# Side-chain substitutions in a nanobody against secondary thiamine-phosphate synthase enzyme

A surface that mixes hydrocarbon with charge poses a chemical problem: a binder must displace water from it while leaving the polar groups satisfied. The site examined here, on a bacterial secondary thiamine-phosphate synthase enzyme, was of this kind, with a helix bearing both nonpolar and charged side chains next to a loop with exposed backbone. All structures and changes in binding described here were computed rather than measured.

Target sequence: MRLIRAELELHTHEAFEVQDVTAAVLRQVERAGLRDGLVHIASRHTTAAVVINEYEPNLLEDLGRWLRDIVPAGGWKHDALARSLPGEPENTRAHLAAMLLGPSQTVAVSGGALALGTWQRLLFVELDGPRRRSLALTLWGEFARGAEKEG

Starting nanobody sequence: QVQLVESGGGLVQAGGSLRLSCAASGSIIRILEMGWYRQAPGKQRELVAVIYSNGSTNYADSVEGRSTISSDNAKNTVYLQLSSLKPEDTAVYYCNAAANVRGGPVLLRLYWGQGTQVTVSS

Co-folded model of the target and the binder:
């Protein structure tokens, strides 16, 4: 059993945005030679999330609406800090939405493939964009012979 | 088991055009994306263009404005139209697909074609 770390860099262009990172993660699994094990995908940001669901435009629009409905605008004490410090955004809704959705996911790898169902995608959810973002990948398991670069 | 078969490569003069095709066949549950990569001698394989199952596309800067990727999802086939070709476009062009297949559980795997040579003469 070995452990390799990798990173994905993302650029987002909207305040709320969902990017499908599934193929990018699978390419990292292939590049590293992970055959059987787990890949852990984590945001390092307090205003973004990683989820597994369908990548379908209507569902993604519903997600945005649902988050706005359950995290009300205004009255947040964290926003008061932003108003008192130059350059700090008023983004408490993004923080709370990120807490609801979660920062990370783990996917099994079998025979070098991701164990995802037909409609499951790894989704990066931007809640406070546009921004430059990164995902930390941790690959753990049995690797192909001679394929390794430890992080 | 999935196979990718490329066609349409060959020799063209600079300024010319070429259409590459890639058909996926085999025990496919669903294709998430298909695309094209290329590798010139002594260089790393690089993205050219990719089309996602929702119809959105992504192009490398080096071919943006000179290429069009499209798909026929009913036939699991992707096309790459290259125009205004330059000698720098000379490379082996590889089809790539990320597809769900059955291997006990449903799995997502990458597949590569054998490649098709594109040579652009000056």
């Amino acid at each position: 059993m070995r452990l390799i770390r990798a990173e994905l860099e993302l650029h987002t262009h909207e305040a709320f945005e969902v990017q499908d990172v599934t193929a990018a993660v699978l390419r990292q699994v292939e590049r590293a030679g992970l055959r059987d094990g787990l890949v852990h995908i984590a945001s390092r940001h307090t205003t973004a999330a990683v989820v597994i669901n369908e990548y379908e435009p209507n569902l993604l629009e519903d997600l945005g609406r649902w988050l706005r409905d359950i995290v009300p605008a205004g009255g947040w004490k964290h926003d008061a800090l932003a108003r008192s410090l130059p350059g700090e955004p008023e983004n408490t809704r993004a923080h709370l939405a990120a807490m609801l959705l979660g920062p990370s996911q783990t996917v099994a790898v079998s025979g070098g493939a991701l164990a995802l169902g037909t409609w499951q995608r790894l989704l990066f959810v931007e809640l406070d964009g546009p921004r430059r973002r990164s995902l930390a990948l941790t690959l753990w398991g049995e690797f192909a012979r001679g394929a390794e670069k430890e992080g | 088991q999935v196979q990718l078969v490329e066609s349409g490569g060959g020799l063209v003069q600079a300024g010319g055009s070429l259409r590459l095709s890639c058909a996926a066949s085999g025990s496919i549950i669903r294709i998430l994306e298909m695309g094209w990569y290329r590798q010139a001698p002594g260089k790393q394989r690089e993205l050219v263009a990719v089309i996602y199952s929702n119809g959105s596309t992504n192009y490398a800067d080096s071919v943006e404005g000179r290429s069009t990727i499209s798909s026929d999802n009913a036939k699991n086939t992707v096309y790459l139209q290259l125009s205004s070709l330059k000698p720098e476009d000379t490379a082996v062009y590889y089809c790539n697909a990320a597809a769900n297949v059955r291997g006990g559980p449903v799995l997502l795997r990458l597949y590569w074609g054998q490649g098709t040579q594109v040579t652009v003469s000056s």

Residues were numbered sequentially along each chain, without an antibody scheme. In the starting model, the nanobody's CDR1 and CDR3 loops supplied most of the contacts, facing the target's helix (Thr22 to Glu30) and its loop and strand (Gly111 to Arg121). Each candidate was built from and compared with the template, the best design at that point.

## Leu32 to Phe and Asn100 to Met

Substituting Leu32 to Phe in CDR1 and Asn100 to Met in CDR3 was predicted to impair binding severely. Leu32 had rested against the target's Arg121, while Asn100 grazed its Leu116, Gly117 and Thr118. No reliable complex was obtained, so neither substitution could be singled out.

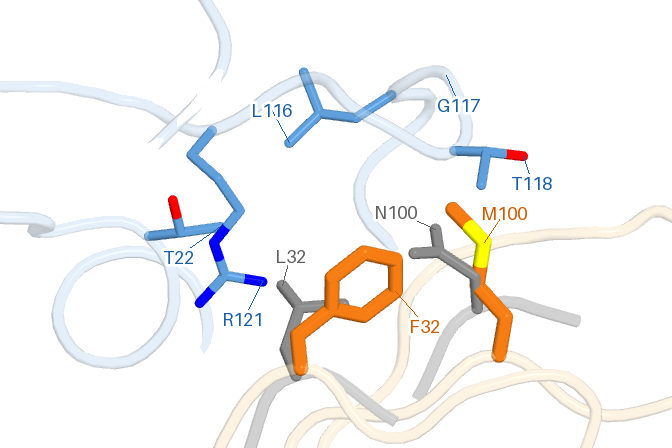
Leu32 to Phe and Asn100 to Met, with old side chains gray, new ones orange, and target Thr22, Leu116, Thr118 and Arg121 blue. The close-ups each come from a single predicted structure, whose polar contacts are dashed; the description keeps to bonds found in a majority of the models.

## Leu107 to Met and Leu108 to Gly

The CDR3 candidate combining Leu107 to Met with Leu108 to Gly greatly underperformed in silico. Leu107 had covered target Ala113 and Ala115; Leu108 had touched target Thr22, Leu26 and Leu114, sharing a backbone hydrogen bond with the last. The candidate could not be placed with confidence, perhaps because glycine removed a nonpolar anchor and loosened that backbone.

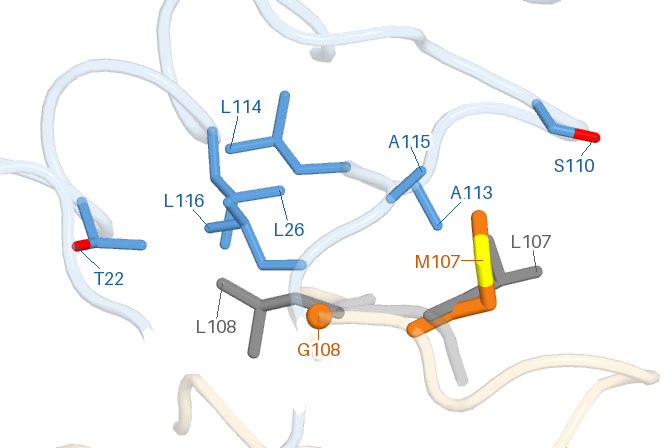
Leu107 to Met and Leu108 to Gly beside target Thr22, Leu26, Ala113, Leu114 and Ala115.

## Leu107 to Glu and Leu110 to Ser

Together, Leu107 to Glu and Leu110 to Ser were predicted to be highly damaging. Leu110, also in CDR3, had spanned Leu26, Arg27 and Glu30 of the target helix. The new binding mode was uncertain, but a carboxylate would plausibly suit the target's Ala113 and Ala115 poorly.

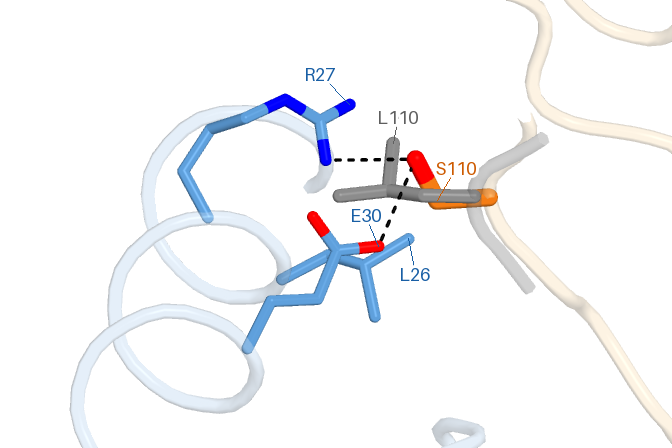
Leu110 to Ser opposite target Leu26, Arg27 and Glu30.

## Ala98 to Ile and Leu110 to Ser

Pairing Ala98 to Ile with Leu110 to Ser was predicted to improve binding greatly, and this candidate became the template. Ala98 in CDR3 had scarcely reached target Leu26, whereas isoleucine lay against both Leu26 and Ala23. Nanobody Ser110 kept contact with target Leu26, gave up Arg27 and hydrogen-bonded to Glu30, while nanobody Glu33 lost touch with target Ala23. Better filling of the space over the helix was a likely explanation, although neither substitution was tested alone.

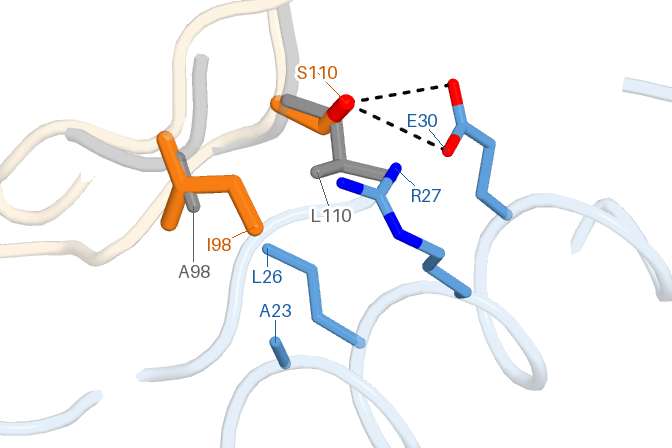
Ala98 to Ile and Leu110 to Ser along target Ala23, Leu26, Arg27 and Glu30.

## Asn100 to Gly

With Asn100 to Gly, the nanobody underperformed its new template by a wide margin in silico. In that template, Asn100 hydrogen-bonded to the backbone of target Leu116 and leaned on Thr118. No dependable complex emerged with glycine, which suggested that these contacts, or a less flexible backbone, helped to position CDR3.

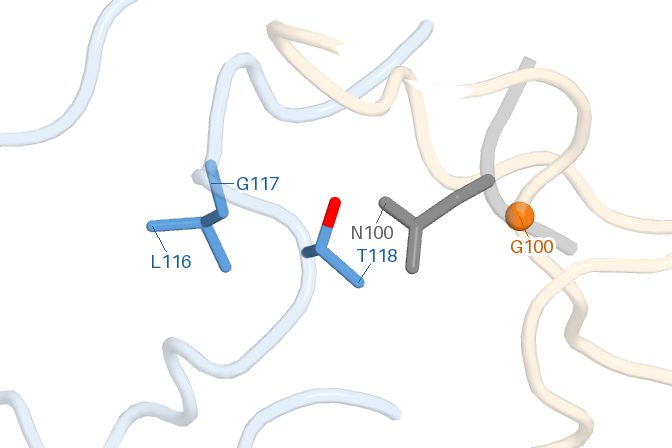
Asn100 to Gly near target Leu116, Gly117 and Thr118.

## Ile98 to Lys and Leu108 to Thr

Introducing Ile98 to Lys and Leu108 to Thr was predicted to impair binding sharply. Both original side chains had met target Leu26. Although the new contacts could not be established, a charge and a hydroxyl would probably be costly to bury there.

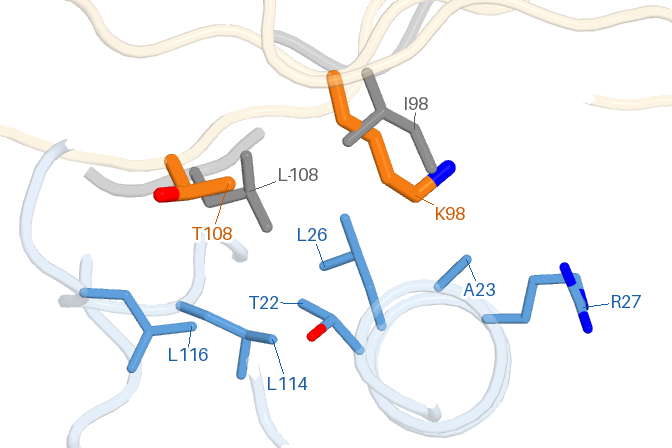
Ile98 to Lys and Leu108 to Thr with target Ala23, Leu26 and Leu114.

## Glu33 to Asp

The CDR1 substitution Glu33 to Asp was predicted to be damaging. Glutamate had formed a salt bridge with target Arg27, but aspartate only brushed Arg27 and Ala23. Being one methylene shorter, it apparently lacked the reach, and a new contact between nanobody Ile98 and target Arg27 did not compensate.

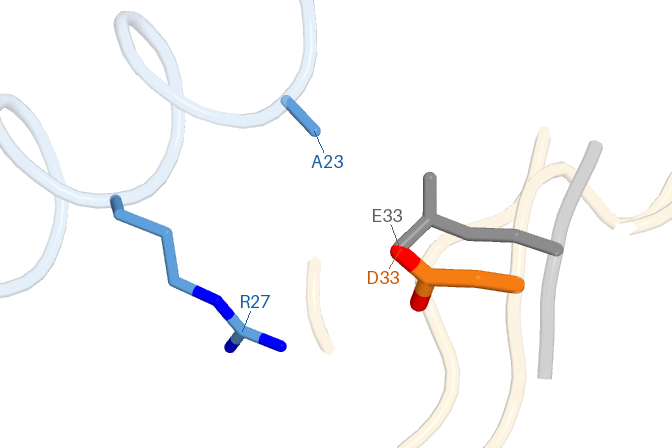
Glu33 to Asp facing target Ala23 and Arg27.

## Glu33 to Gly and Asn100 to Asp

A candidate carrying Glu33 to Gly and Asn100 to Asp underperformed severely in silico, and its placement was unresolved. Glycine could not maintain the salt bridge to target Arg27, and aspartate lacked the amide donor that had probably engaged the backbone of target Leu116. Either loss might have been responsible.

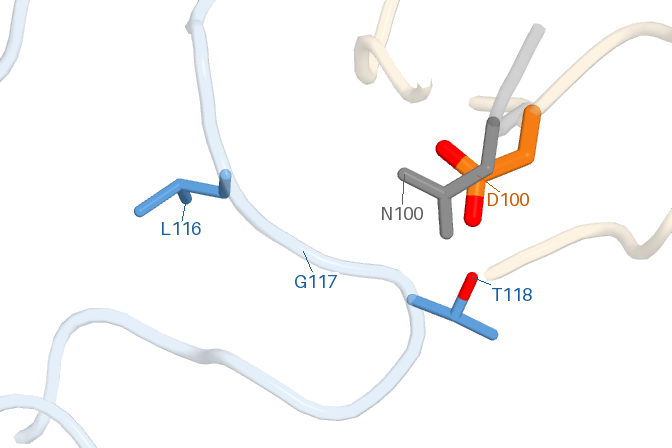
Asn100 to Asp next to target Leu116, Gly117 and Thr118.

## Leu108 to Trp

On its own, Leu108 to Trp was predicted to impair binding. Tryptophan preserved the backbone hydrogen bond with target Leu114, met Leu116 and hydrogen-bonded to the backbone of Gly117 and Gln120, but it no longer touched Leu26. Elsewhere in the nanobody, Leu32 and Ile98 gained helix contacts, Ser110 parted from target Leu26, and Arg30 lost its hydrogen bond to the backbone of target Thr118. The bulky ring seemed to shift the interface at a cost that its new contacts did not repay.

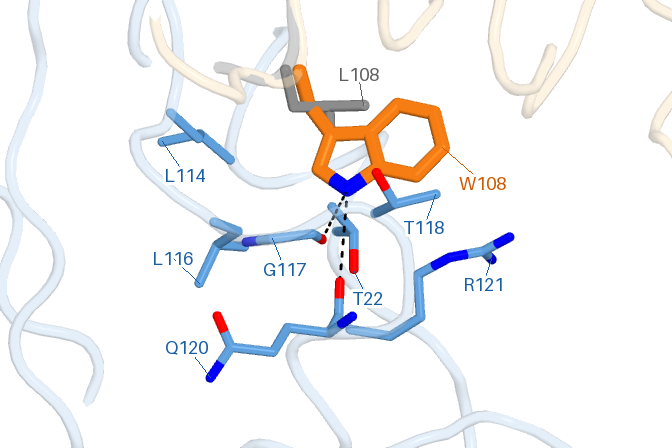
Leu108 to Trp among target Leu114, Leu116, Gly117 and Gln120.

## Ile29 to Leu and Glu33 to Asp

Within CDR1, Ile29 to Leu plus Glu33 to Asp was predicted to be very damaging. Either residue at position 29 only skimmed target Thr118. Asp33 again forfeited the salt bridge to target Arg27, and nanobody Leu108 withdrew from target Leu26, which may explain why the penalty exceeded that of Asp33 alone.

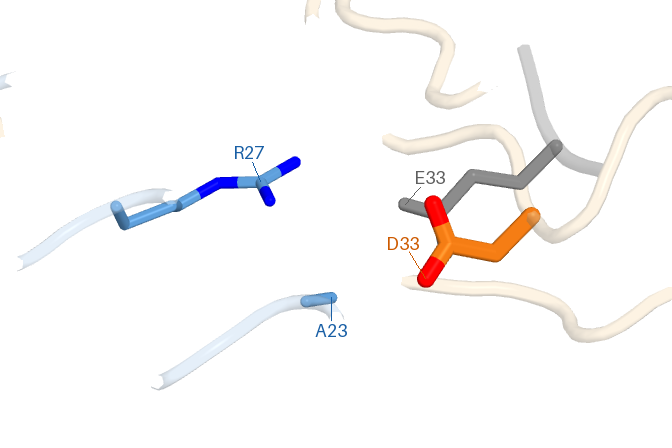
Glu33 to Asp with target Ala23 and Arg27.

## Leu108 to Asp

Changing Leu108 to Asp was predicted to impair binding drastically. No credible complex was found. Leucine had sat against target Leu26, and a short, charged side chain presumably could neither replace that contact nor shed its water cheaply.

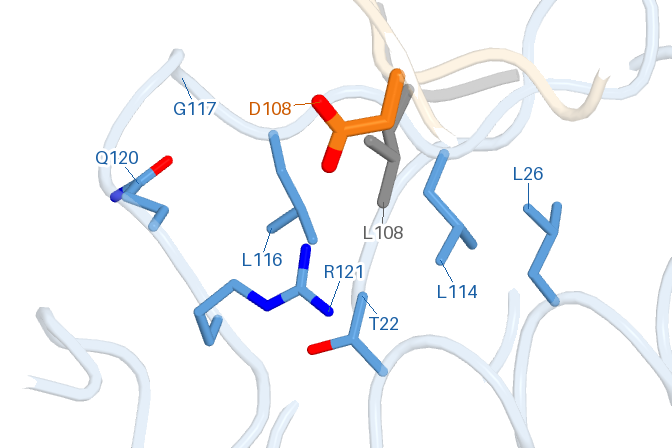
Leu108 to Asp amid target Thr22, Leu26, Leu114 and Leu116.

## Asn100 to Lys and Arg109 to Ser

The combination of Asn100 to Lys and Arg109 to Ser heavily underperformed in silico. Both CDR3 residues had hydrogen-bonded to the target's backbone, Asn100 at Leu116 and Arg109 at Gly111, with the arginine also lying across Ala113. Disrupting these bonds may have released the loop, but the model was too uncertain to show it.

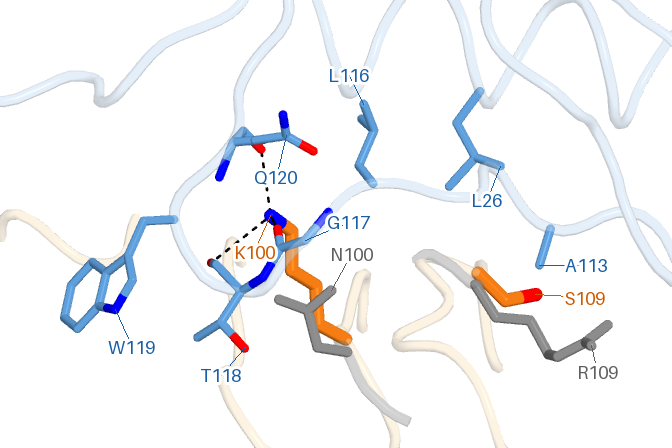
Asn100 to Lys and Arg109 to Ser alongside target Ala113, Leu116 and Thr118.

## Leu32 to Lys and Arg109 to Thr

Leu32 to Lys, made with Arg109 to Thr, was predicted to be strongly damaging. Lys32 exchanged contact with target Arg121 for a hydrogen bond to the Thr118 backbone, while Thr109 retained target Ala113 but lost the bond to Gly111. Nanobody Arg30 lost its own bond to target Thr118 and its contact with Trp119, and nanobody Glu33 approached the like-charged target Asp20. These costs apparently outweighed the gains, which included a salt bridge from Glu33 to target Arg121.

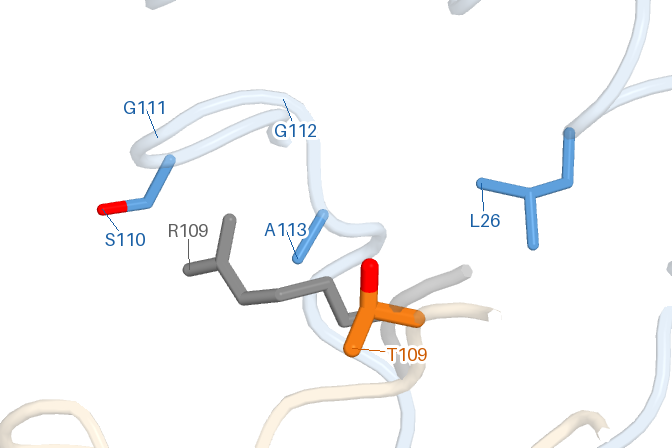
Arg109 to Thr beside target Gly111, Gly112 and Ala113.

## Asn96 to Glu

At the base of CDR3, Asn96 to Glu underperformed in silico. A hydrogen bond to target Arg27 became a salt bridge, but the nanobody's Trp112 lost its hold on target Glu30, and its Ser110 left target Leu26. Another acid near the arginine, already paired with nanobody Glu33, may have disturbed the neighboring contacts.

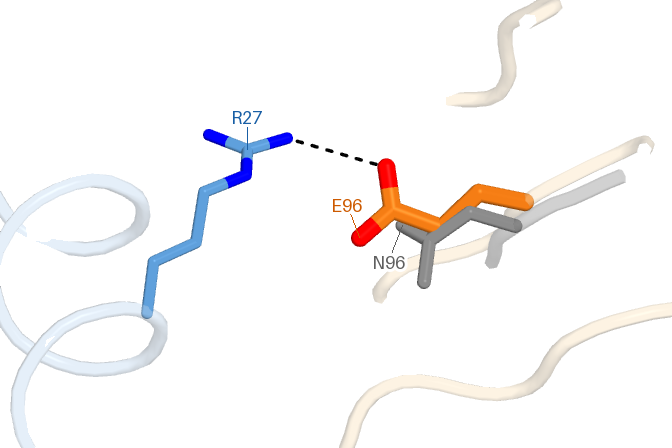
Asn96 to Glu and target Arg27.

## Ser110 to Ile

The substitution Ser110 to Ile was predicted to be advantageous and was carried into the template. Isoleucine gave up serine's hydrogen bond to target Glu30 but extended across Leu26, Arg27 and Glu30. Nanobody Ile29 also settled against target Thr118, while nanobody Trp112 kept only its hydrogen bond to Glu30. Covering the helix, including the hydrocarbon stems of its charged residues, appeared to be worth more than the serine's polar contact.

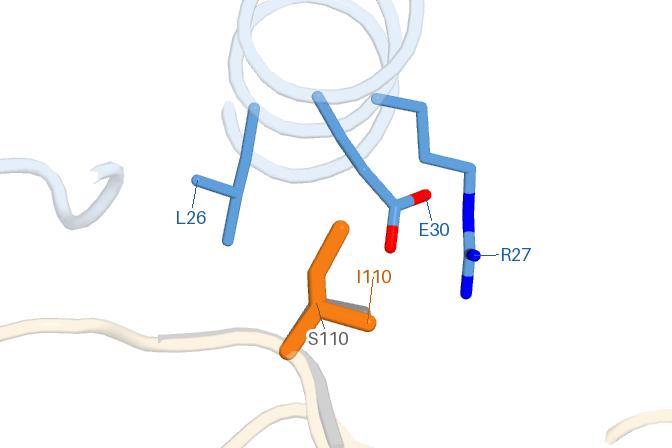
Ser110 to Ile over target Leu26, Arg27 and Glu30.

## Ile110 to Glu

At the same position, Ile110 to Glu was predicted to impair binding. Glutamate formed a salt bridge with target Arg27, yet lost Leu26 and brought its charge close to Glu30, which no longer hydrogen-bonded to nanobody Trp112. Repulsion and reduced nonpolar contact probably outweighed the new ion pair.

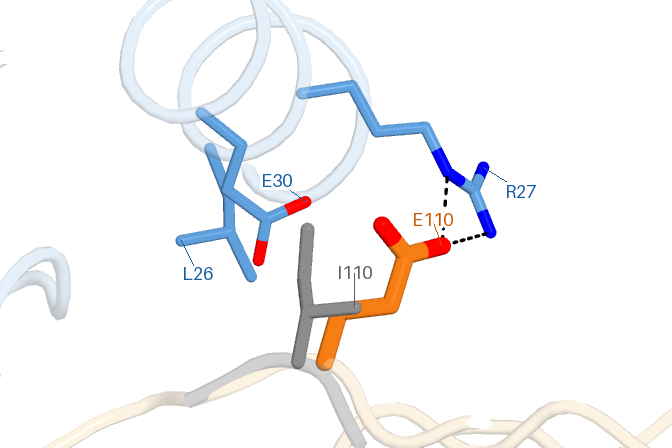
Ile110 to Glu opposite target Leu26, Arg27 and Glu30.

## Leu108 to Ile and Ile110 to Thr

Bearing Leu108 to Ile and Ile110 to Thr, the nanobody greatly underperformed in silico and had no well-defined position on the target. Both original residues had contacted target Leu26. Branching close to the backbone at position 108 may have strained the pairing with target Leu114, or threonine may have covered the helix too poorly.

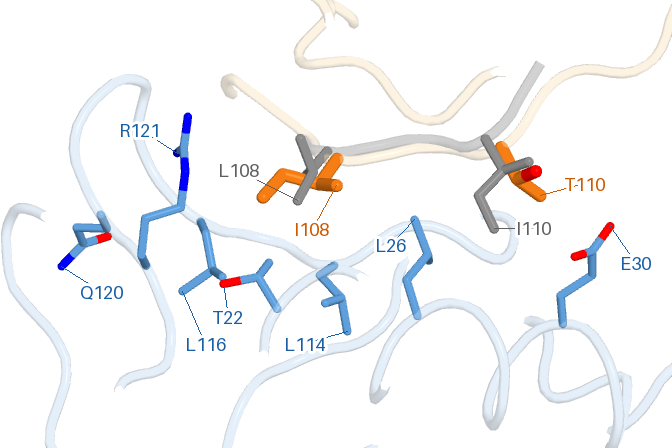
Leu108 to Ile and Ile110 to Thr near target Leu26, Glu30 and Leu114.

## The resulting design and the preferences of the site

The best design carried Ala98 to Ile and Leu110 to Ile, the latter reached by way of serine. It far outperformed the starting nanobody in silico, and its interface was modelled with confidence.

Final sequence: QVQLVESGGGLVQAGGSLRLSCAASGSIIRILEMGWYRQAPGKQRELVAVIYSNGSTNYADSVEGRSTISSDNAKNTVYLQLSSLKPEDTAVYYCNAIANVRGGPVLLRIYWGQGTQVTVSS

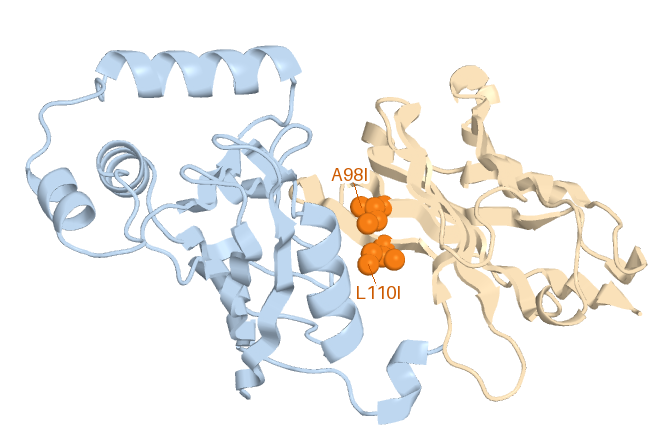
The final complex, with the target pale blue, the nanobody pale orange, and its substituted Ile98 and Ile110 side chains as orange spheres.

The predictions favored aliphatic side chains around target Leu26: isoleucine at nanobody positions 98 and 110, and leucine at 108, whose backbone paired with target Leu114. Around this core, nanobody Glu33 provided an acid long enough to reach target Arg27, which also bonded to nanobody Tyr37 and Asn96, while framework Trp112 bonded to target Glu30. Along the target loop, the predictions supported keeping nanobody Asn100, although it was not a prominent contact in the final model, and more tentatively Leu107 and Arg109, which were changed only in pairs.

The predictions disfavored aspartate or tryptophan at nanobody position 108, glycine at 100 and a shorter acid at 33. They also disfavored added acids at 96 or 110, where a new salt bridge to target Arg27 came at the expense of contacts with target Leu26 and Glu30.